# A helical minibinder on a helix-turn-helix protein from Mesobacillus zeae

The binder covered a largely hydrophobic helix face and the nearby loops of a helix-turn-helix domain containing protein from Mesobacillus zeae. Leucines and a phenylalanine lined that face, while the loops offered tryptophans, a proline and acidic side chains. The binder itself had 68 residues in two helices.

Target sequence: MKSAGRLEAKYLKNRRRYIYTAMDNVKEVEWHWSAPDVIAFQELWEAGISIKDIAAYFKQSELSVFLLSLDRLSKDKITPREGWNIW

Starting binder: SSEELERELERILRKSMPKAEAVVERILRIKRRGGEGAEERLRALRRELARIAAEFKREVKEALERAQ

Predicted complex (target, then binder):
């Protein structure tokens, strides 16, 4: 679990048990993902679900989900999709 | 305005998405071919994805700041 996000260590005692974040805080875009949400995202991704539908499921913007996918791909945590069929 | 922000955010996404697509296609090609040096090339391509992600995040943050 070698995330570039420095926030992982800071959230051990917060209201959320574990937060993955690809980004700093920004008011209108959710940049923090809890560990359970990252796991759920990865399950949806591996099932072939589109970024549009994943965003709807989490009630998150497509921007937030797209960024999470790039983070997970850059860390080899999810399978790259043939034909980049992600929308 | 809210509409202007949405258009700018969509523009940023549409710019970054083809770049990410191109890198992922290269990753898939290398994984299928294999061979000596494949892991080093994969690591480099994953670093490129990380650069794309960082640029995307920066542009989104700047767009949000301008809208405030």
């Amino acid at each position: 679990m070698k995330s570039a996000g420095r926030l992982e260590a800071k959230y051990l005692k917060n209201r959320r048990r574990y937060i993955y974040t690809a980004m700093d805080n920004v008011k209108e875009v959710e940049w923090h993902w809890s560990a359970p949400d990252v796991i759920a995202f990865q399950e949806l991704w591996e099932a072939g679900i589109s970024i549009k539908d994943i965003a709807a499921y989490f009630k998150q913007s497509e921007l937030s989900v797209f960024l999470l996918s790039l983070d997970r791909l850059s860390k080899d945590k999810i399978t790259p999709r043939e034909g980049w069929n992600i929308w | 305005s809210s509409e202007e922000l949405e258009r700018e955010l969509e523009r940023i996404l549409r710019k970054s998405m083809p770049k990410a697509e191109a890198v992922v296609e290269r990753i898939l090609r290398i994984k299928r071919r294999g061979g000596e040096g494949a892991e080093e090339r994969l690591r480099a391509l994953r670093r490129e994805l990380a650069r794309i992600a960082a640029e995307f995040k920066r542009e989104v943050k700047e767009a949000l700041e301008r809208a405030q």

All structures and outcomes here were computed, and no binding label has been checked by experiment. Each mutant was built on and compared with the reference, the highest-ranking design up to that point.

## The target's helix end and flanking loops

The mutant combining L5R, V24F and V60H ranked far lower than the starting design. Binder V24 had rested against target P80 and W84, and V60 against target W31, while L5 had no lasting contact. The mutant could not be placed reliably on the target. Larger rings may have crowded the two valine sites, but no substitution could be blamed individually.

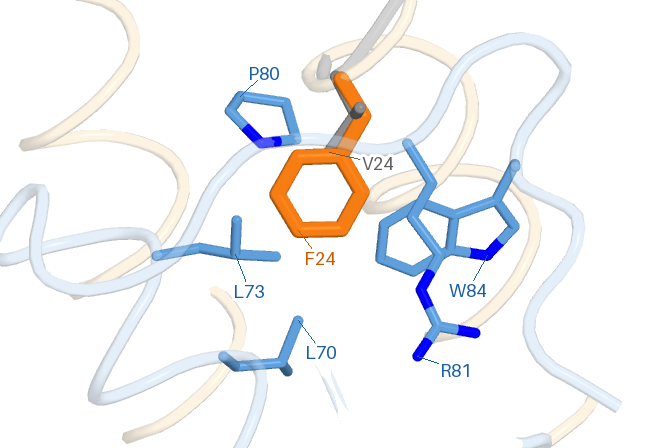
V24F overlaid on the reference pose near target L73, P80 and W84, with the old side chain gray, the new one orange and target residues blue. Each close-up shows one of several predicted models, with close polar atoms joined by dashes; the description keeps to bonds found in a majority of the models.

With L49E, predicted binding was much weaker. The leucine, on the binder's second helix, had lain against target L73 and S74, and the model found no dependable placement for the mutant. Burying a carboxylate against a leucine would probably be costly, since it would give up water without gaining a charged partner.

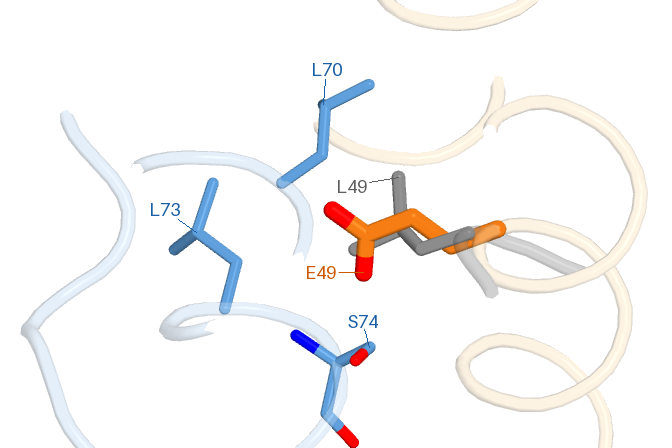
L49E overlaid on the reference pose beside target L70, L73 and S74.

E25D, K57L and K61F together were predicted to destabilize the complex greatly. Binder position 25 only grazed target E82 and G83 with either acid. On the second helix, K57 had spanned target W31 and L67, whereas leucine merely brushed L67. Position 61 traded target V26 for M23, and the binder moved. Losing the tryptophan contact may have mattered, though the effects were not separable.

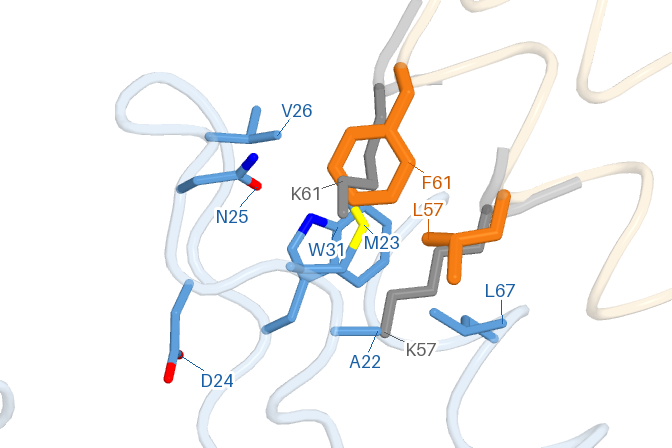
K57L and K61F with target M23, V26, W31 and L67.

The modelled interface deteriorated sharply with L28E. This first-helix leucine had touched target P80 and E82, and glutamate kept only P80. Binder R32 also lost its salt bridge to E82. New contacts from binder V24 to target L73 and a salt bridge from binder K31 to target D76 did not compensate. An added negative charge plausibly sat poorly near the acidic E82.

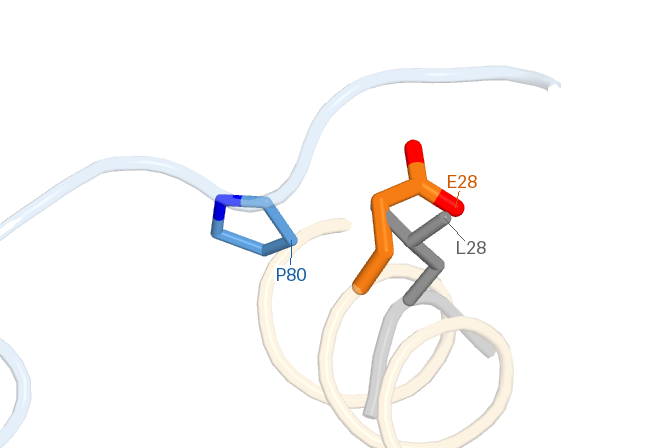
L28E beside target P80, with the old binder overlaid on the new pose.

A mutant carrying V24Y, R46H and Q68A ranked far below the reference. No trustworthy pose emerged. Binder R46 had touched target S74 and formed a salt bridge with D76, which a shorter, mostly neutral histidine would struggle to reproduce. Terminal Q68 had no regular partner. An aromatic ring at position 24 had again accompanied an uncertain placement, suggesting limited room by target P80 without proving it.

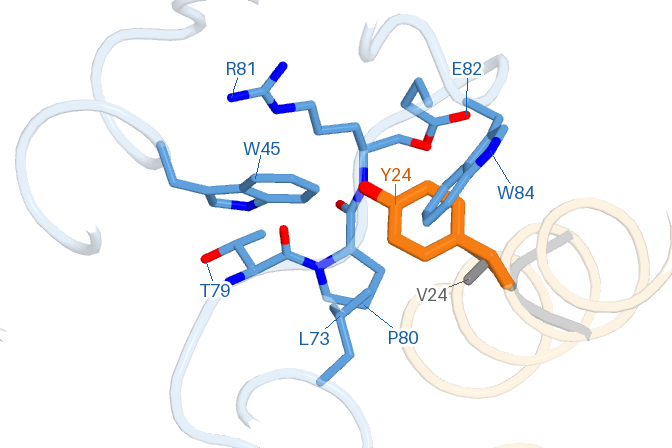
V24Y overlaid on the reference pose among target L73, P80, E82 and W84.

## Around target W31 and F66

K61E made predicted binding stronger, and this mutant became the reference. The binder's lysine had leaned on target V26. Glutamate instead lay against target W31 and hydrogen-bonded to it, while the binder settled into a new position that brought its L5 to V26. A carboxylate can accept a hydrogen bond from a tryptophan's ring NH, which lysine cannot, and this may explain the gain.

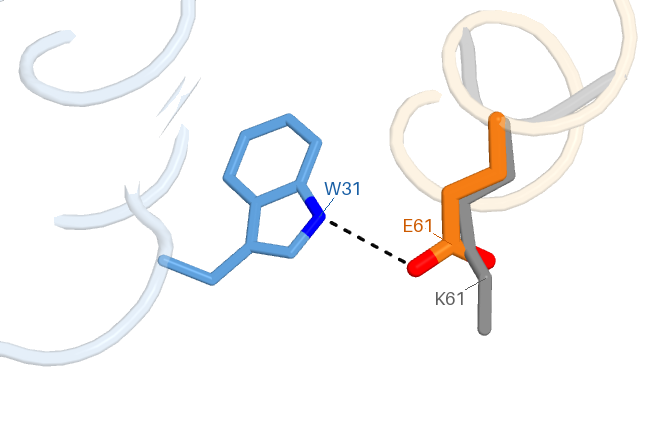
K61E and target W31, with the old binder overlaid on the new pose.

F56W was expected to hurt badly. Both rings touched target L63, F66 and L67 from the binder's second helix, but the surroundings changed. Binder L5, L13 and S16 lost target V26, L63 and F66, respectively, while binder L9 reached target M23 and K31 formed a salt bridge with target D76. The larger indole probably fitted this site only at its neighbors' expense.

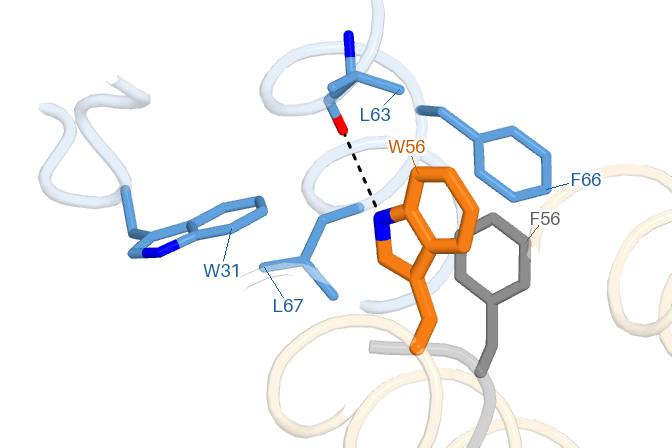
F56W among target W31, L63, F66 and L67.

The modelled interface improved with S16Y, M17Q and E25D, and all were carried into the new reference. On the binder's first helix, tyrosine kept serine's contact with target F66, presumably offering it more surface. M17 had touched target F66, I86 and W87, whereas glutamine retained only W87. D25 lightly brushed target E82 and G83, where E25 had lacked a steady partner, and binder L13 lost target L63. The gain belonged to the combination.

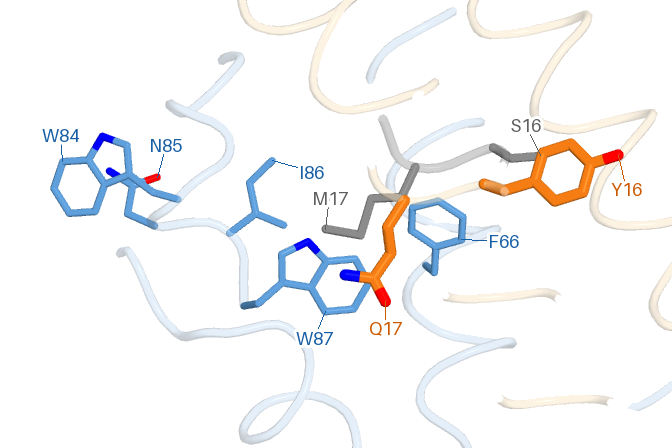
M17Q and S16Y near target F66, I86 and W87.

K31Q left predicted binding essentially unchanged and was not kept. Binder K31 had rested on target P80, which glutamine hardly reached. Neither the charge nor this peripheral contact appeared important.

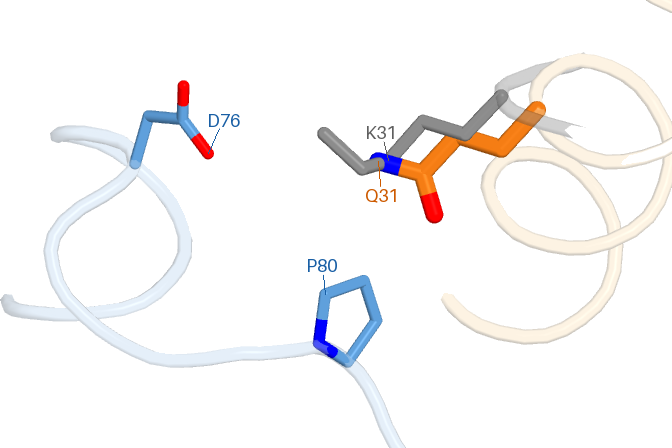
K31Q near target D76 and P80.

The F56L mutant ranked lower. Leucine retained target F66 and L67 but no longer reached L63. Binder L13 picked up L63, while Y16 came away from F66. With tryptophan also disfavored, the site seemed to prefer phenylalanine's size and shape over hydrophobicity alone.

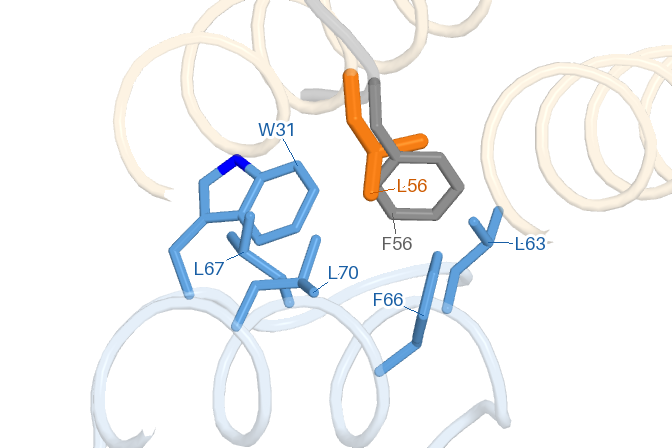
F56L with target L63, F66, L67 and L70.

Combining Q17K, F56Q and K57R made predicted binding far weaker. Binder position 17 still touched target W87, and Q56 still met target L63, F66 and L67, but R57 kept W31 and lost L67. Binder Y16 left target F66 and E61 lost its hydrogen bond to W31, although L13 gained target L63. A polar amide in the nonpolar site at 56 was one plausible cause, untested on its own.

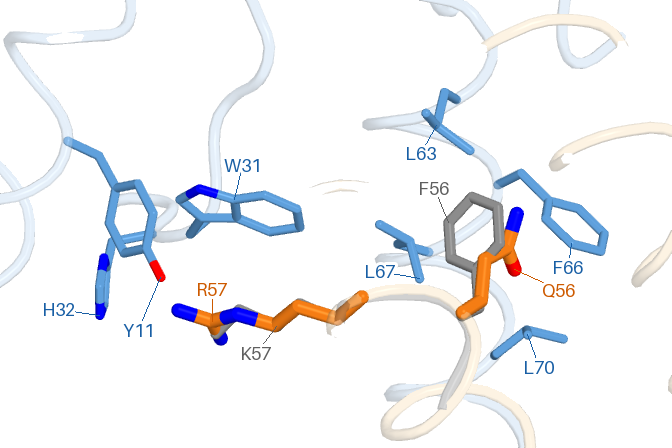
F56Q and K57R near target W31, L63, F66 and L67, with the old binder overlaid on the new pose.

## Along both binder helices

I27L ranked about level with the reference, which stayed in place. Either side chain sat against target P80 from the binder's first helix, so the proline apparently accepted both branching patterns.

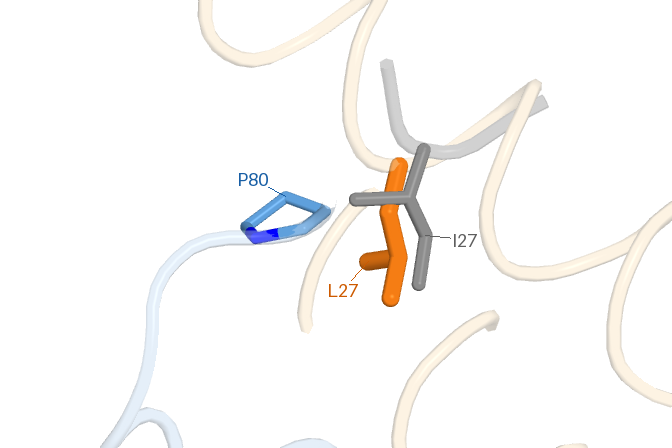
I27L beside target P80.

L28M, K57F and V60A were jointly expected to hurt a great deal. Methionine preserved the binder's contacts with target P80, R81 and E82, and F57 added target V29 to W31 and L67. Alanine, however, lost the hold that V60 had on target W31 and L63. The contact from binder Y16 to target F66 and the hydrogen bond from E61 to W31 also disappeared. Shrinking position 60 may have left a gap, though the other substitutions could have contributed.

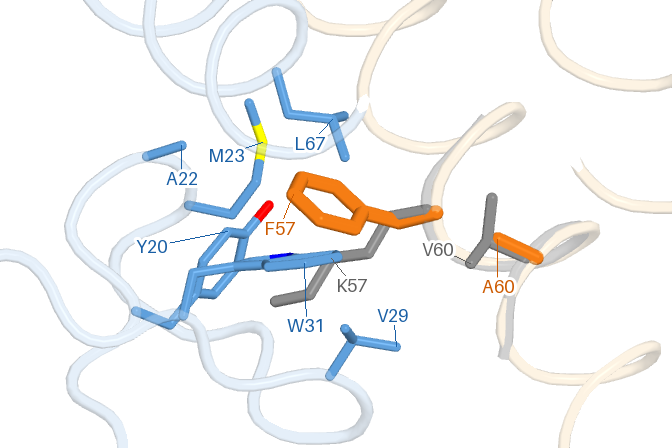
K57F and V60A near target V29, W31 and L67, with the old binder overlaid on the new pose.

E65Y had no clear effect on the ranking and was set aside. Neither residue, near the end of the binder's second helix, engaged the target consistently, so the added ring had no evident partner.

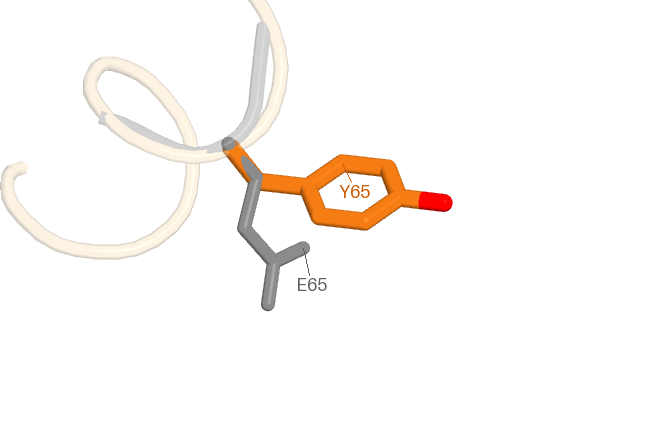
E65Y, with the old binder overlaid on the new pose and no target residue near enough to draw.

K57N was predicted to destabilize the complex. Asparagine touched target L67 but lost W31, and the binder repositioned. Its Y16 and A20 left target F66 and I27 left P80, while L13 gained L63. Lysine's long, flexible chain probably suited the span between W31 and L67. Reach was not necessarily sufficient, since phenylalanine had touched both in a low-ranking combination.

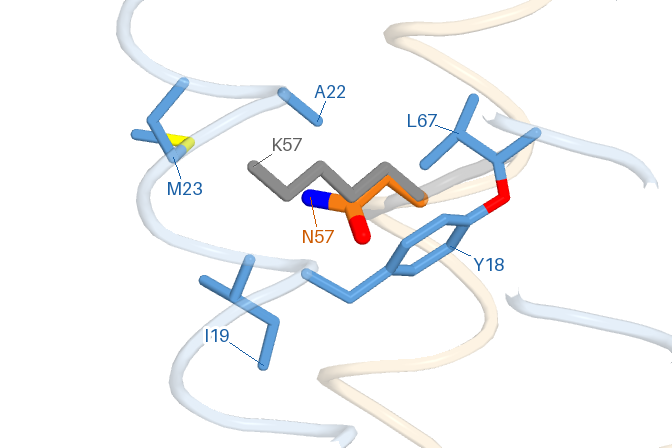
K57N near target A22, M23 and L67, with the old binder overlaid on the new pose.

With L13V, E21Q and E61L, the modelled interface deteriorated severely. Binder position 13 kept target W87 but exchanged F66 for L63. Position 21 stayed by target G83 and traded its hydrogen bond to W87 for one to the backbone of W84, a residue it now also touched. L61 lost target W31 altogether, and binder Y16 and V60 lost F66 and L63, respectively. Removing the previously helpful glutamate at 61 likely contributed, but its share was unknown.

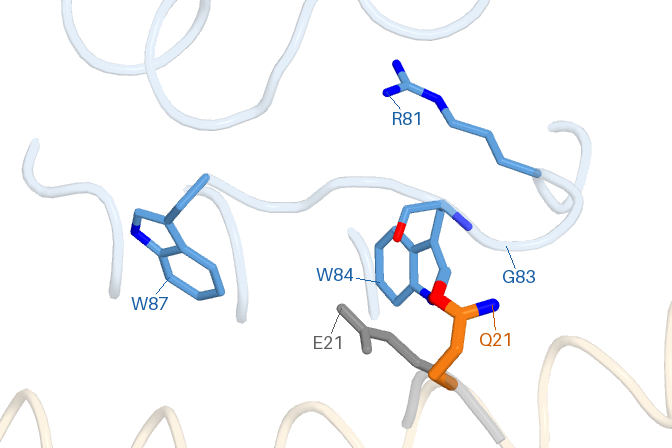
E21Q with target R81, G83, W84 and W87.

A53I ranked much lower. Both residues touched target L70 from the binder's second helix, but with isoleucine the binder sat differently. Its Y16 and A20 left target F66, and I27 left P80. Instead, A20 met target L70, V24 met L73, and K31 formed a salt bridge with D76. The branched side chain seemed to act as a wedge where alanine had allowed a close approach.

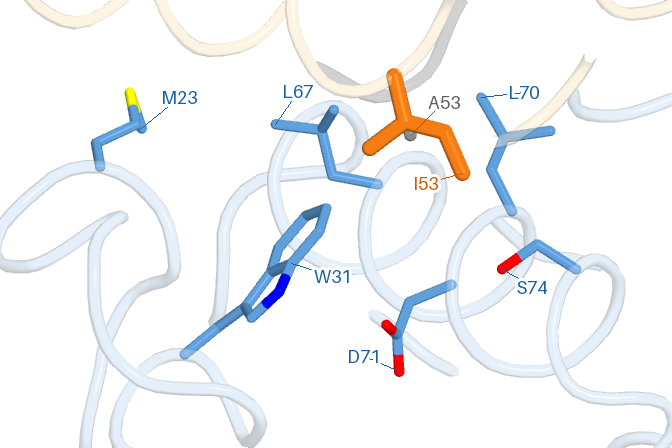
A53I among target L67, L70, D71 and S74.

Q17M made little difference to predicted binding, so glutamine was retained. Methionine added target F66 to the existing W87 contact, while binder L13 lost W87. This reversal suggested that M17Q had not driven the earlier joint gain.

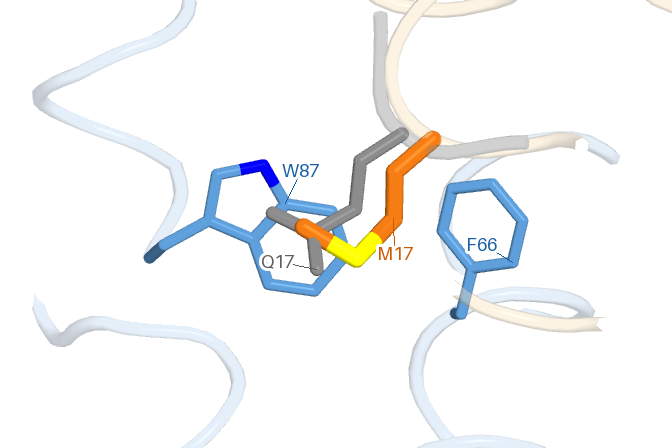
Q17M beside target F66 and W87.

L49R was predicted to destabilize the complex profoundly. Binder L49 had covered target L73 and S74, and the arginine mutant yielded no credible placement. Both charges had now fared poorly here, pointing to a need for nonpolar packing.

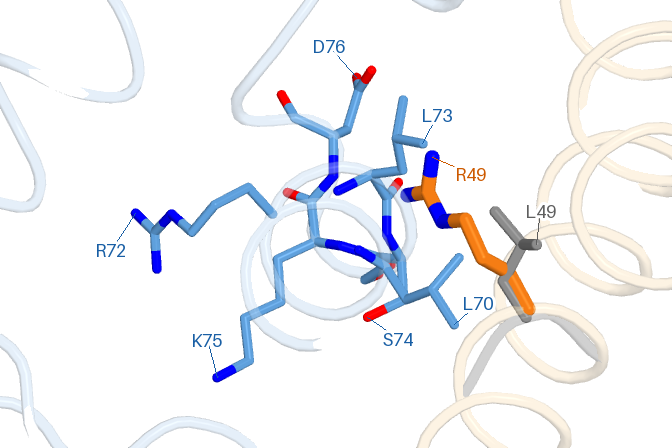
L49R overlaid on the reference pose near target L70, L73, S74 and D76.

## The whole interface

The best design overall carried S16Y, M17Q, E25D and K61E. It ranked higher than the starting binder, and its interface was predicted with confidence.

Final binder: SSEELERELERILRKYQPKAEAVVDRILRIKRRGGEGAEERLRALRRELARIAAEFKREVEEALERAQ

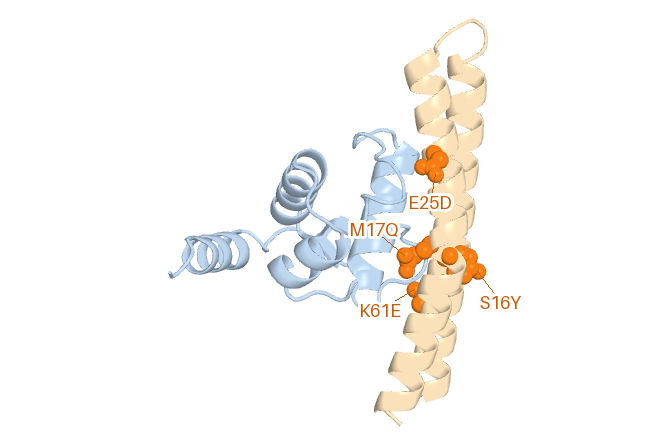
The final complex, with the target pale blue, the binder pale orange and side chains that differ from the start as orange spheres.

Along the target's hydrophobic helix, the predictions favored closely fitted nonpolar side chains on the binder: phenylalanine at 56 against L63, F66 and L67, a small alanine at 53 against L70, and leucine at 49 against L73 and S74. At target W31 they favored a hydrogen-bonding glutamate at binder position 61, with lysine at 57 alongside. Leucine at 28 suited the target's P80 loop better than glutamate did.

Support for binder Y16 against target F66, V24 against P80, V60 against W31 and the salt bridge from R46 to D76 came only from combined substitutions. Binder positions 17, 27, 31 and 65 tolerated the single changes tried. The predictions disfavored charge at 49, an acid at 28, extra bulk at 53, a larger or smaller residue at 56 and a short polar one at 57, even when such changes brought new contacts elsewhere.